# Fitting a minibinder to the surface of CheD

A lysine reaches out from a helix of CheD, a probable bacterial chemoreceptor glutamine deamidase, offering a binder both a charged tip and a greasy stem. Nearby lie methionines and a leucine, and farther along, loops carry a valine and a tyrosine.

The target sequence: MTAPQPARREAPVTPAAPDAAPSPEQGRPLLAIRARDLVVGVADVKLASERGQRLITYALGSCLGIVIHDPVAGVAGLLHAMLPDSTIDRAKAAVNPAMFVDTGVPLLFRESYKLGAKKERIVVKVAGGAHAGATEDADQFQIGKRNFLMLRKLLWKNNVLLQAHDVGGCQTSRTMVVDVATGAVIIRSQGAETSL

The starting minibinder, 90 residues long: MKLKKYYDSTLDQIKKLFKNGDDLDKEIENEIKGEDKKDGIDGYLYLESLKQFYAYLKDNGVTDYSEKNKKIIEKKKKELKKSLKKLFKN

Folding the sequences together gives this model.
Amino acid sequence: MTAPQPARREAPVTPAAPDAAPSPEQGRPLLAIRARDLVVGVADVKLASERGQRLITYALGSCLGIVIHDPVAGVAGLLHAMLPDSTIDRAKAAVNPAMFVDTGVPLLFRESYKLGAKKERIVVKVAGGAHAGATEDADQFQIGKRNFLMLRKLLWKNNVLLQAHDVGGCQTSRTMVVDVATGAVIIRSQGAETSL
Amino acid sequence: MKLKKYYDSTLDQIKKLFKNGDDLDKEIENEIKGEDKKDGIDGYLYLESLKQFYAYLKDNGVTDYSEKNKKIIEKKKKELKKSLKKLFKN
Repeated sequence: MTAPQPARREAPVTPAAPDAAPSPEQGRPLLAIRARDLVVGVADVKLASERGQRLITYALGSCLGIVIHDPVAGVAGLLHAMLPDSTIDRAKAAVNPAMFVDTGVPLLFRESYKLGAKKERIVVKVAGGAHAGATEDADQFQIGKRNFLMLRKLLWKNNVLLQAHDVGGCQTSRTMVVDVATGAVIIRSQGAETSL
Repeated sequence: MKLKKYYDSTLDQIKKLFKNGDDLDKEIENEIKGEDKKDGIDGYLYLESLKQFYAYLKDNGVTDYSEKNKKIIEKKKKELKKSLKKLFKN
């Protein structure tokens, strides 16, 4: 068990994006970033338990954004996993388990336990897993499909509920925002927002 | 894993994020071409990281390569390069 969440500096604190501020610009982002937001980069994982925090990950293509939430403990976590199976590159998995679904999901759960989460209360939501080609058949590598299949396998083997998912599509990109207190998840894709 | 179409698609997706991109288009093209263009898994990691980087900039109101934004972009690029080096380590 290593020291707390990735020791890498999160991106330096950026100036807070204005909330709901009127702007003379054309339409502004629906998911304006806030000062207390925690951004989860590719092949990274973060956990949070403070009210008013959000976890955000951008540009999910074939990658998965995997959310856990314990509503009793008030703990949320977000993993941005890129590849399904650590046997693809065992050395990278040893250095960074968050890069792979099969090693990153156990890491996400173990870190949540340190904040008081309990497996039997945790629910999971997931988004991403898009196909790289214009059609599903054009996607030679099927990384998105394989990512989601690996996640489903892990959750099934461990009796963990997958509460909601927004997976698949072709050449789609998703931004995922998690409210830490409530576990509510918003997906932004192609100019629209949906709730998971 | 052959990434040629993936590079081209990634460039197109990033360019669509920005309003007035002539100078930024050149910077994005140079970044994607990269001095150390990678193939296989590392190339995939690089391109996914780059998409997230530019999406983050847009969401923070950084939509051009003006003097106001230049320092922020360059600072964040240095951080991205540090992170990428760690992702590529075995």

All structures and binding effects here are computed predictions, so experiments might tell a different story.

The binder starts with its third helix across the site. At one end, its Asp42 forms a salt bridge with that lysine, target Lys92. Its Tyr44 and Leu45 cover target Met82, while its Gln52, Tyr56 and Asp59 gather around target Tyr58. Each step applies three edits to the running best, and edited residues always belong to the binder.

## Along the third helix

Against the running best, valine in place of Ile41, glycine in place of Glu79 and phenylalanine in place of Leu87 are predicted to leave binding about the same. The pose shifts, and Val41 keeps target Leu83 while trading Lys92 for Asp89 and Met99. Phe87 meets target Asn96 instead of bonding to Lys92, and position 79 has no steady contact either way. The starting design stays.

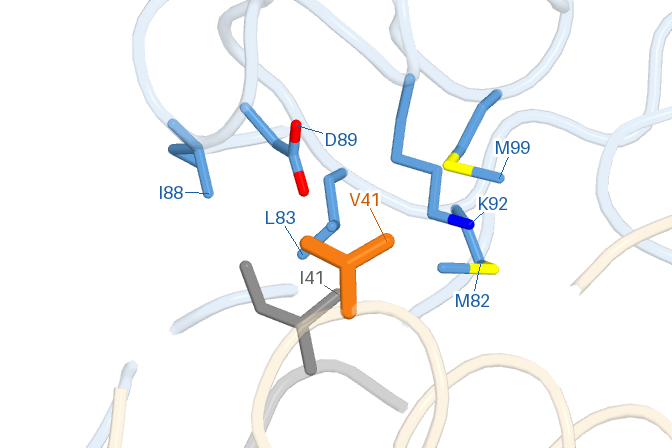
Valine (orange) in place of Ile41 (gray), with target residues including Leu83, Asp89 and Lys92 in blue. In every panel, a dashed line is a polar contact in that particular model; the description keeps to bonds found in a majority of the models.

With phenylalanine in place of Lys51, glutamate in place of Ala55 and phenylalanine in place of Tyr56, the complex shows impaired predicted binding. The old residues lie by target Tyr58 and Ala59, with only Tyr56 in firm contact. The variant cannot be placed reliably, so contacts cannot explain the loss, and it is dropped.

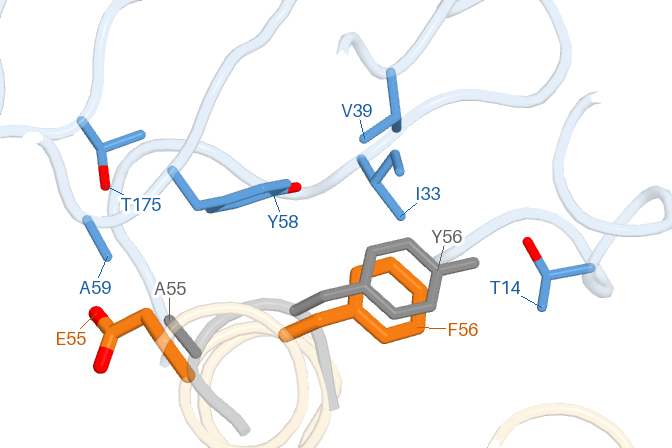
Phenylalanine in place of Tyr56 and glutamate in place of Ala55, overlaid on the earlier pose by target Tyr58 and Ala59.

Here's the takeaway for glutamate in place of Asp42, phenylalanine in place of Tyr44 and isoleucine in place of Phe88: predicted binding holds roughly steady. Glu42 loses the salt bridge, and Phe44 keeps its packing but no longer hydrogen-bonds to target Ser62 or the Met82 backbone. A new bond from the Ile88 backbone to target Lys92 may compensate. Nothing carries forward.

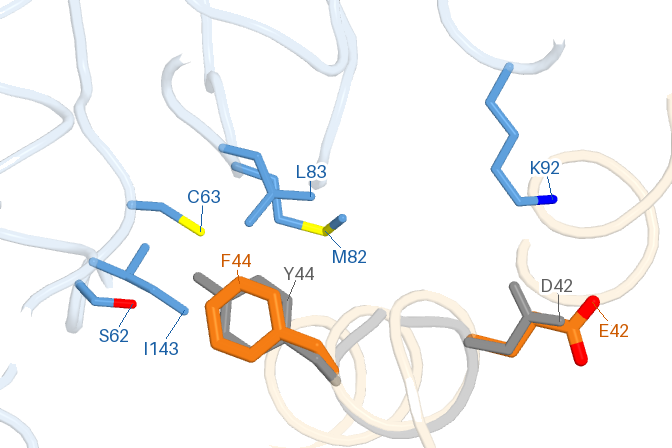
Phenylalanine in place of Tyr44 and glutamate in place of Asp42, with target Ser62, Met82 and Lys92.

Glutamate in place of Asp8, isoleucine in place of Leu45 and asparagine in place of Glu48 are expected to improve binding greatly. Ile45 touches the same target residues as leucine: Met82, Lys92 and Met99. Asn48 keeps target Met82 but leaves Cys63, binder Ala55 settles against target Tyr58, and position 8 has no lasting contact. Removing a charge beside a greasy methionine may help, though no edit can be credited alone. This becomes the running best.

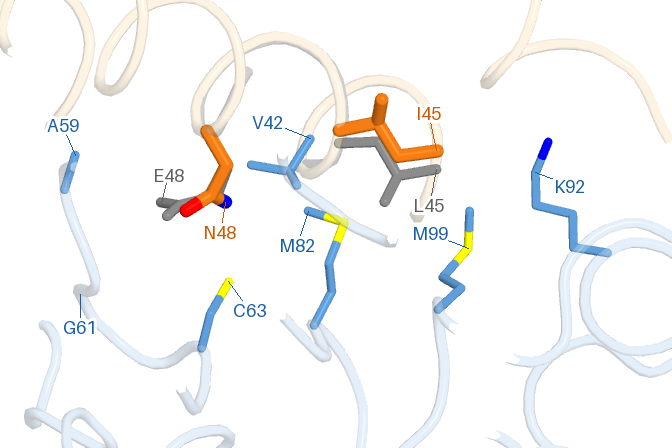
Isoleucine in place of Leu45 and asparagine in place of Glu48, with target Cys63, Met82 and Met99.

Against the running best, leucine in place of Ile45, glycine in place of Asn48 and alanine in place of Ser49 are predicted to leave binding essentially unchanged. Leu45 keeps the same partners, Gly48 only grazes target Met82, and position 49 still just brushes target Val42. Binder Lys86 gains a salt bridge with target Asp44, perhaps offsetting a lost bond to target Ser62. These edits are not kept.

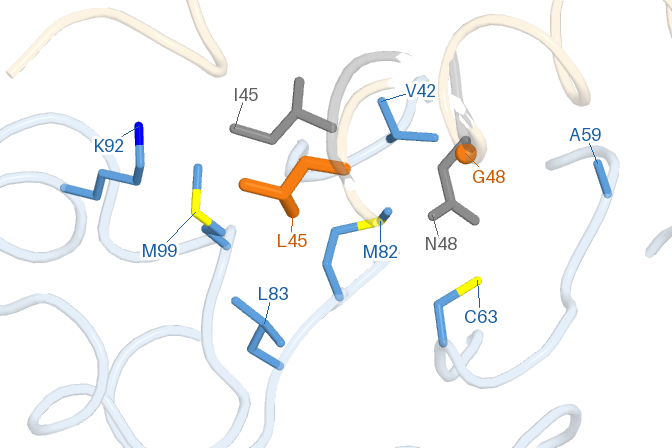
Leucine in place of Ile45 and glycine in place of Asn48, with target Val42, Met82 and Met99.

## The polar pocket and the methionine patch

With lysine in place of Ile41, asparagine in place of Gln52 and arginine in place of Asn90, the modelled complex shows severely impaired binding. Gln52 hydrogen-bonds to target Thr57 and His80 and to the backbone of Val40, Val42 and Tyr58. Asparagine, a carbon shorter, keeps only the Tyr58 bond, which suggests that reach matters. Lys41 gains a salt bridge with target Asp89 but leaves Leu83 and Lys92, while position 90 moves from target Ala91 to Val95. The running best stands.

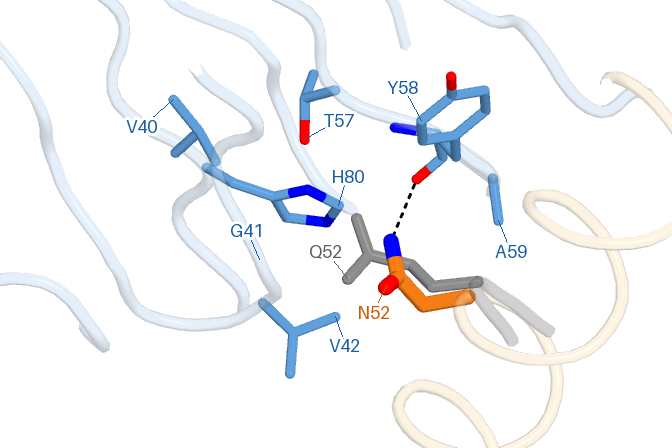
Asparagine in place of Gln52, with target Val42, Thr57, Tyr58 and His80.

The takeaway for glutamine in place of Leu3, phenylalanine in place of Tyr44 and leucine in place of Asn90 is that predicted binding deteriorates. Phe44 again lacks the hydroxyl's bonds, and this time loses target Ile143 too. Gln3 still rests on target Phe141, while Leu90 only skims target Ala91. The edits are discarded.

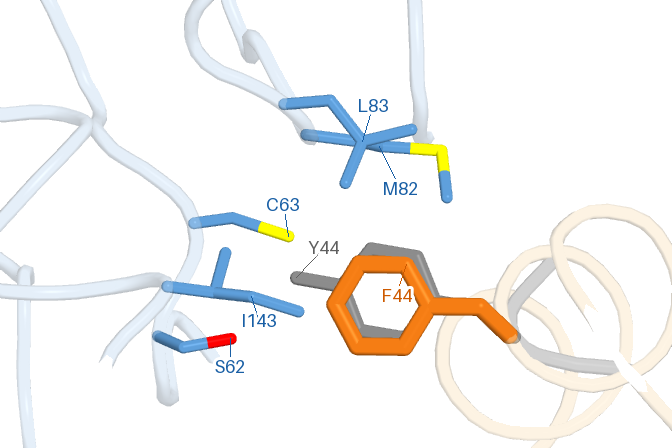
Phenylalanine in place of Tyr44, with target Ser62, Met82 and Ile143.

Phenylalanine in place of Tyr6, phenylalanine in place of Tyr44 and arginine in place of Ile45 are expected to weaken binding sharply. Phe6 leaves target Ala132 and Phe141, and Phe44 forfeits its hydrogen bonds. Arg45 keeps target Met82 but loses Lys92 and Met99, plausibly because a positive charge suits neither a greasy patch nor a neighbouring lysine. The backbone of binder residues 87 and 88 also releases that lysine. None of this is kept.

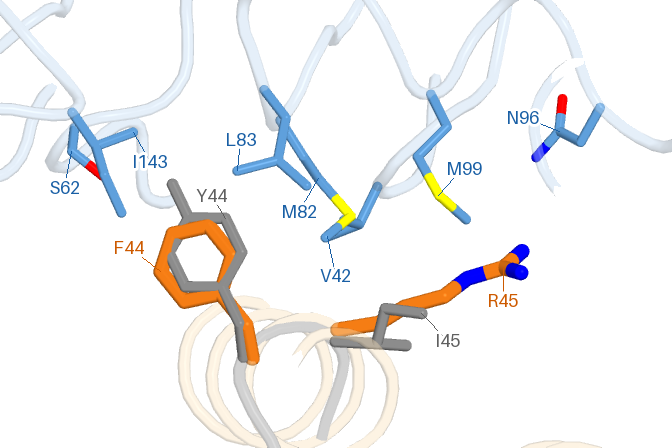
Phenylalanine in place of Tyr44 and arginine in place of Ile45, with target Ser62, Met82 and Met99.

Against the running best, phenylalanine in place of Ile32, glutamate in place of Asp36 and valine in place of Ser49 are predicted to make a far better binder. Where serine only brushes target Val42, Val49 nestles against it, pairing two nonpolar side chains. Binder Asp59 and Asn60 gain hydrogen bonds to target Thr175 and the Ile33 backbone, respectively. Positions 32 and 36 have no steady target contact, but could contribute through the fold. All three edits carry forward.

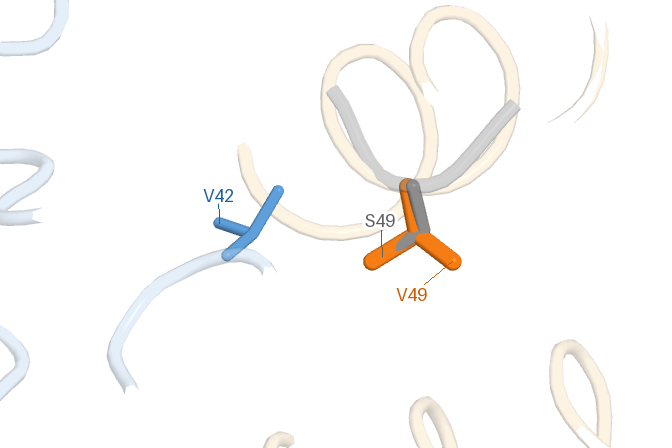
Valine in place of Ser49, with target Val42.

With threonine in place of Gln52, tryptophan in place of Leu87 and aspartate in place of Lys89, the complex shows much poorer predicted binding. Thr52 touches target Tyr58 and Ala59 but makes none of glutamine's hydrogen bonds, again suggesting too short a reach. Trp87 spreads over target Ala43, Asn96 and Met99, yet the binder's tail, residues 87 to 90, loses its bonds to target Lys92. The running best stays.

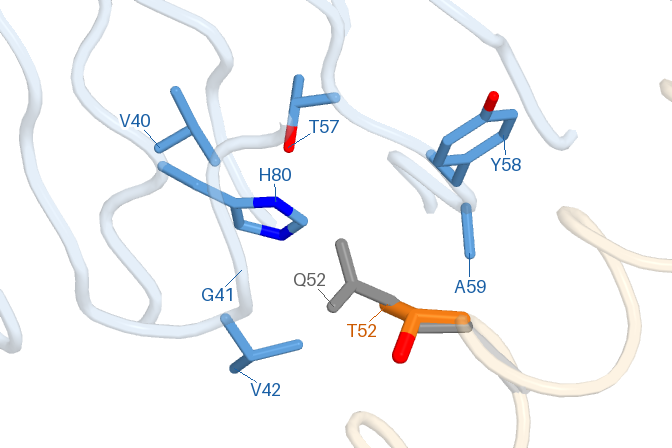
Threonine in place of Gln52, with target Thr57, Tyr58, Ala59 and His80.

## Around target Lys92

Here's the takeaway for alanine in place of Tyr56, lysine in place of Phe88 and tyrosine in place of Asn90: computed binding deteriorates steeply. Ala56 still touches target Tyr58, but the whole tail again stops bonding to target Lys92. Tyr90 lacks asparagine's amide, and the positive charge of Lys88 may be unwelcome there. The edits are dropped.

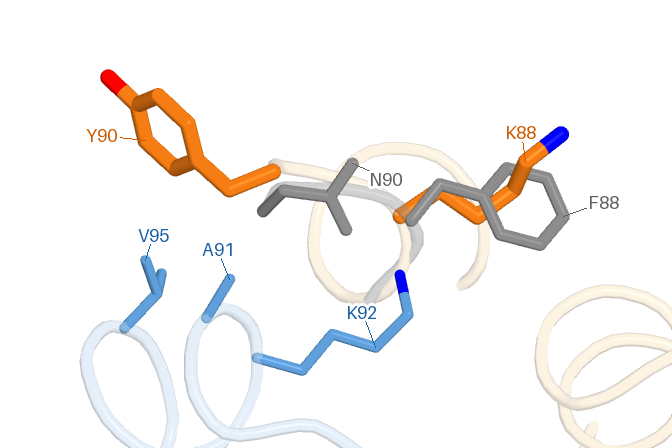
Tyrosine in place of Asn90 and lysine in place of Phe88, with target Ala91, Lys92 and Val95.

Leucine in place of Ile45, leucine in place of Tyr56 and tyrosine in place of Leu87 are expected to weaken binding greatly. The pose shifts, and both Leu45 and Tyr87 lose target Lys92 and Met99, although Leu56 keeps target Tyr58. Hydrogen bonds to target Ser62 and His80 also vanish, so the disturbance extends beyond the edited positions. The running best is retained.

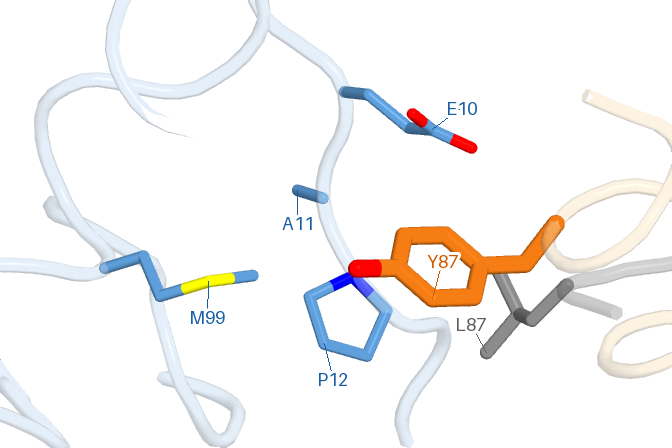
Tyrosine in place of Leu87, with the old binder overlaid on the new pose and target Glu10, Ala11, Pro12 and Met99 drawn.

Against the running best, phenylalanine in place of Asp42, asparagine in place of Asp64 and isoleucine in place of Leu87 are predicted to make a far poorer binder. Phe42 lies against target Asp89 and Lys92 but cannot form a salt bridge. The pose moves, and binder Tyr44 comes off target Met82 and Leu83. Ile87 preserves leucine's contacts and position 64 has no stable ones, making position 42 the likeliest, though unproven, cause. Nothing carries forward.

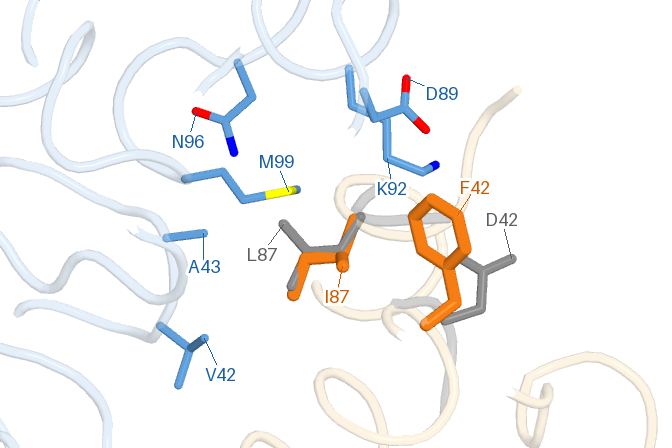
Isoleucine in place of Leu87 and phenylalanine in place of Asp42, with target Asp89, Lys92 and Met99.

With lysine in place of Met1, glutamate in place of Ile41 and isoleucine in place of Val49, the modelled complex shows heavily impaired binding. Glu41 gains a salt bridge with target Lys92 but sits close to target Asp89, where repulsion may cancel the benefit. Ile49, despite its size, only grazes target Val42, and Lys1 loses a faint touch on target Phe141. Binder Gln52 also loses its bonds to target Thr57 and His80. The variant is set aside.

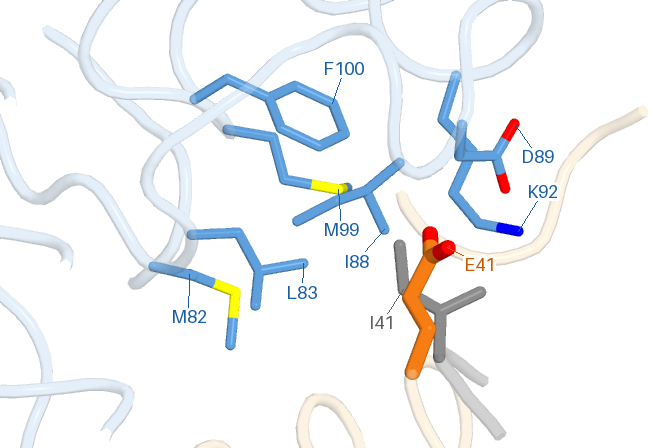
Glutamate in place of Ile41, with target Leu83, Asp89 and Lys92.

The takeaway for glutamate in place of Asp42, leucine in place of Ile45 and arginine in place of Ser83 is that predicted binding falls a long way. Glu42 preserves the salt bridge, but Leu45 loses target Lys92 and Met99, and Arg83 hardly reaches target Gly41 and Val42. Bonds to target Thr175 and Ile33 disappear too. Glu42 and Leu45 are each tolerated in earlier steps, so any cost probably depends on context. The running best stands.

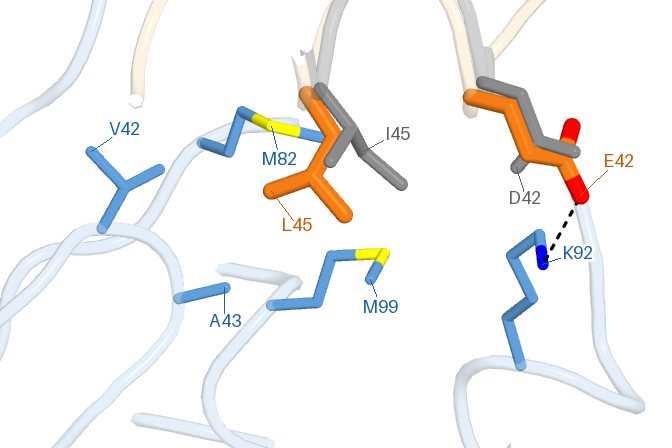
Leucine in place of Ile45 and glutamate in place of Asp42, with target Met82, Lys92 and Met99.

## Target Tyr58 and the binder's tail

Glutamine in place of Met1, asparagine in place of Asp59 and alanine in place of Lys89 are expected to weaken binding severely. Asn59 stays on target Tyr58 but loses the bond to Thr175, and Ala89 loses its backbone bond to target Lys92. A side chain can apparently influence where its backbone sits. Position 1 remains marginal, and the edits are not kept.

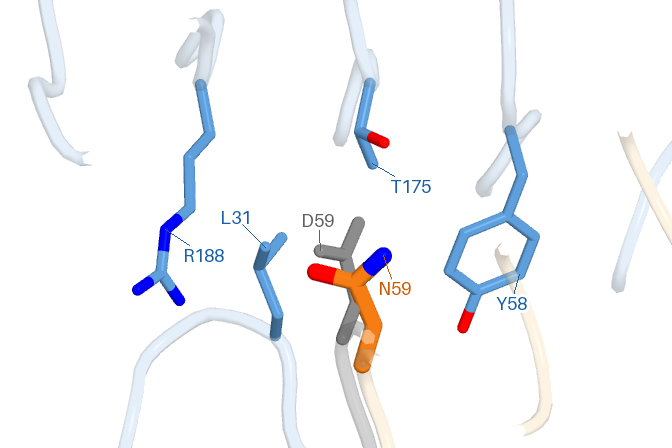
Asparagine in place of Asp59, with target Tyr58, Thr175 and Arg188.

Against the running best, phenylalanine in place of Tyr56, valine in place of Leu87 and tyrosine in place of Phe88 are predicted to leave a much weaker binder. Phe56 still leans on target Tyr58, but the shorter Val87 scarcely reaches target Met99 and Tyr88 has no steady contact. The tail's bonds to target Lys92 all go, which may explain the loss. The variant is dropped.

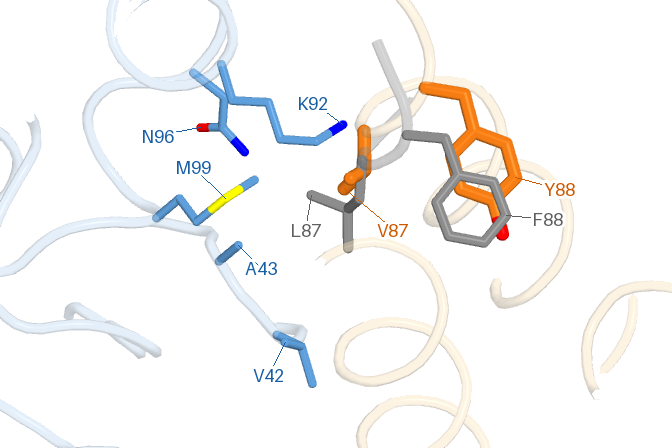
Valine in place of Leu87 and tyrosine in place of Phe88, with target Lys92, Asn96 and Met99.

With glutamine in place of Lys2, leucine in place of Tyr56 and glutamate in place of Asp59, the complex shows greatly impaired predicted binding. Leu56 and Glu59 both keep target Tyr58, and Gln2 just brushes target Phe141. Like asparagine, glutamate misses the bond to target Thr175, suggesting that it needs both aspartate's length and its charge. Binder Gln52 also loses its bond to target Thr57 and its packing against Tyr58 and Ala59. These edits are discarded.

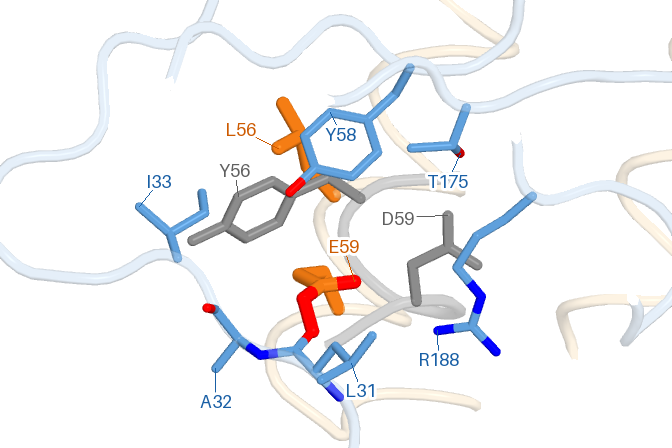
Glutamate in place of Asp59 and leucine in place of Tyr56, with target Ile33, Tyr58 and Thr175.

## The whole interface

The best design overall carries Glu8, Phe32, Glu36, Ile45, Asn48 and Val49. It is predicted to bind far better than the start, with a confidently modelled interface.

Its sequence: MKLKKYYESTLDQIKKLFKNGDDLDKEIENEFKGEEKKDGIDGYIYLNVLKQFYAYLKDNGVTDYSEKNKKIIEKKKKELKKSLKKLFKN

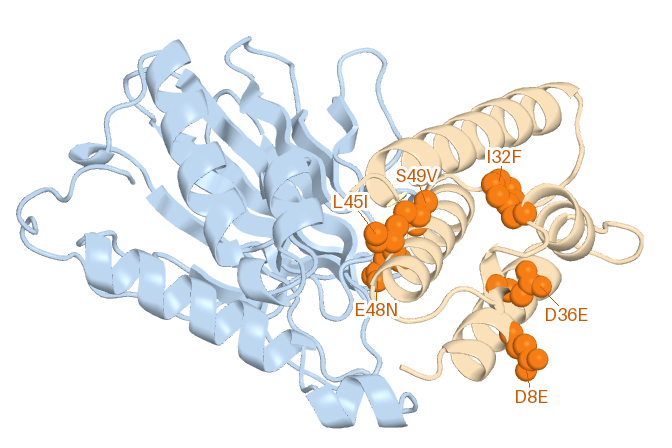
The final complex, with the target pale blue, the binder pale orange and side chains that differ from the start as orange spheres.

Because the edits come in groups, preferences at single positions are inferences. The predictions favor a helix with glutamine at 52, long enough to bond with target Thr57, His80 and the nearby backbone. They favor nonpolar side chains alongside it: Ile41 on target Leu83, Ile45 between target Met82 and Met99, and Val49 on target Val42, with a neutral residue at 48. Tyr44 adds packing and a bond to target Ser62, while Tyr56, Asp59 and Asn60 surround target Tyr58.

For target Lys92, the predictions favor an acid at binder position 42 and a tail of Leu87, Phe88, Lys89 and Asn90 that offers hydrogen bonds, largely through its backbone. They disfavor shorter side chains at 52, charges at 41 or 45, replacements for Asp59, and edits that pull the tail away from that lysine.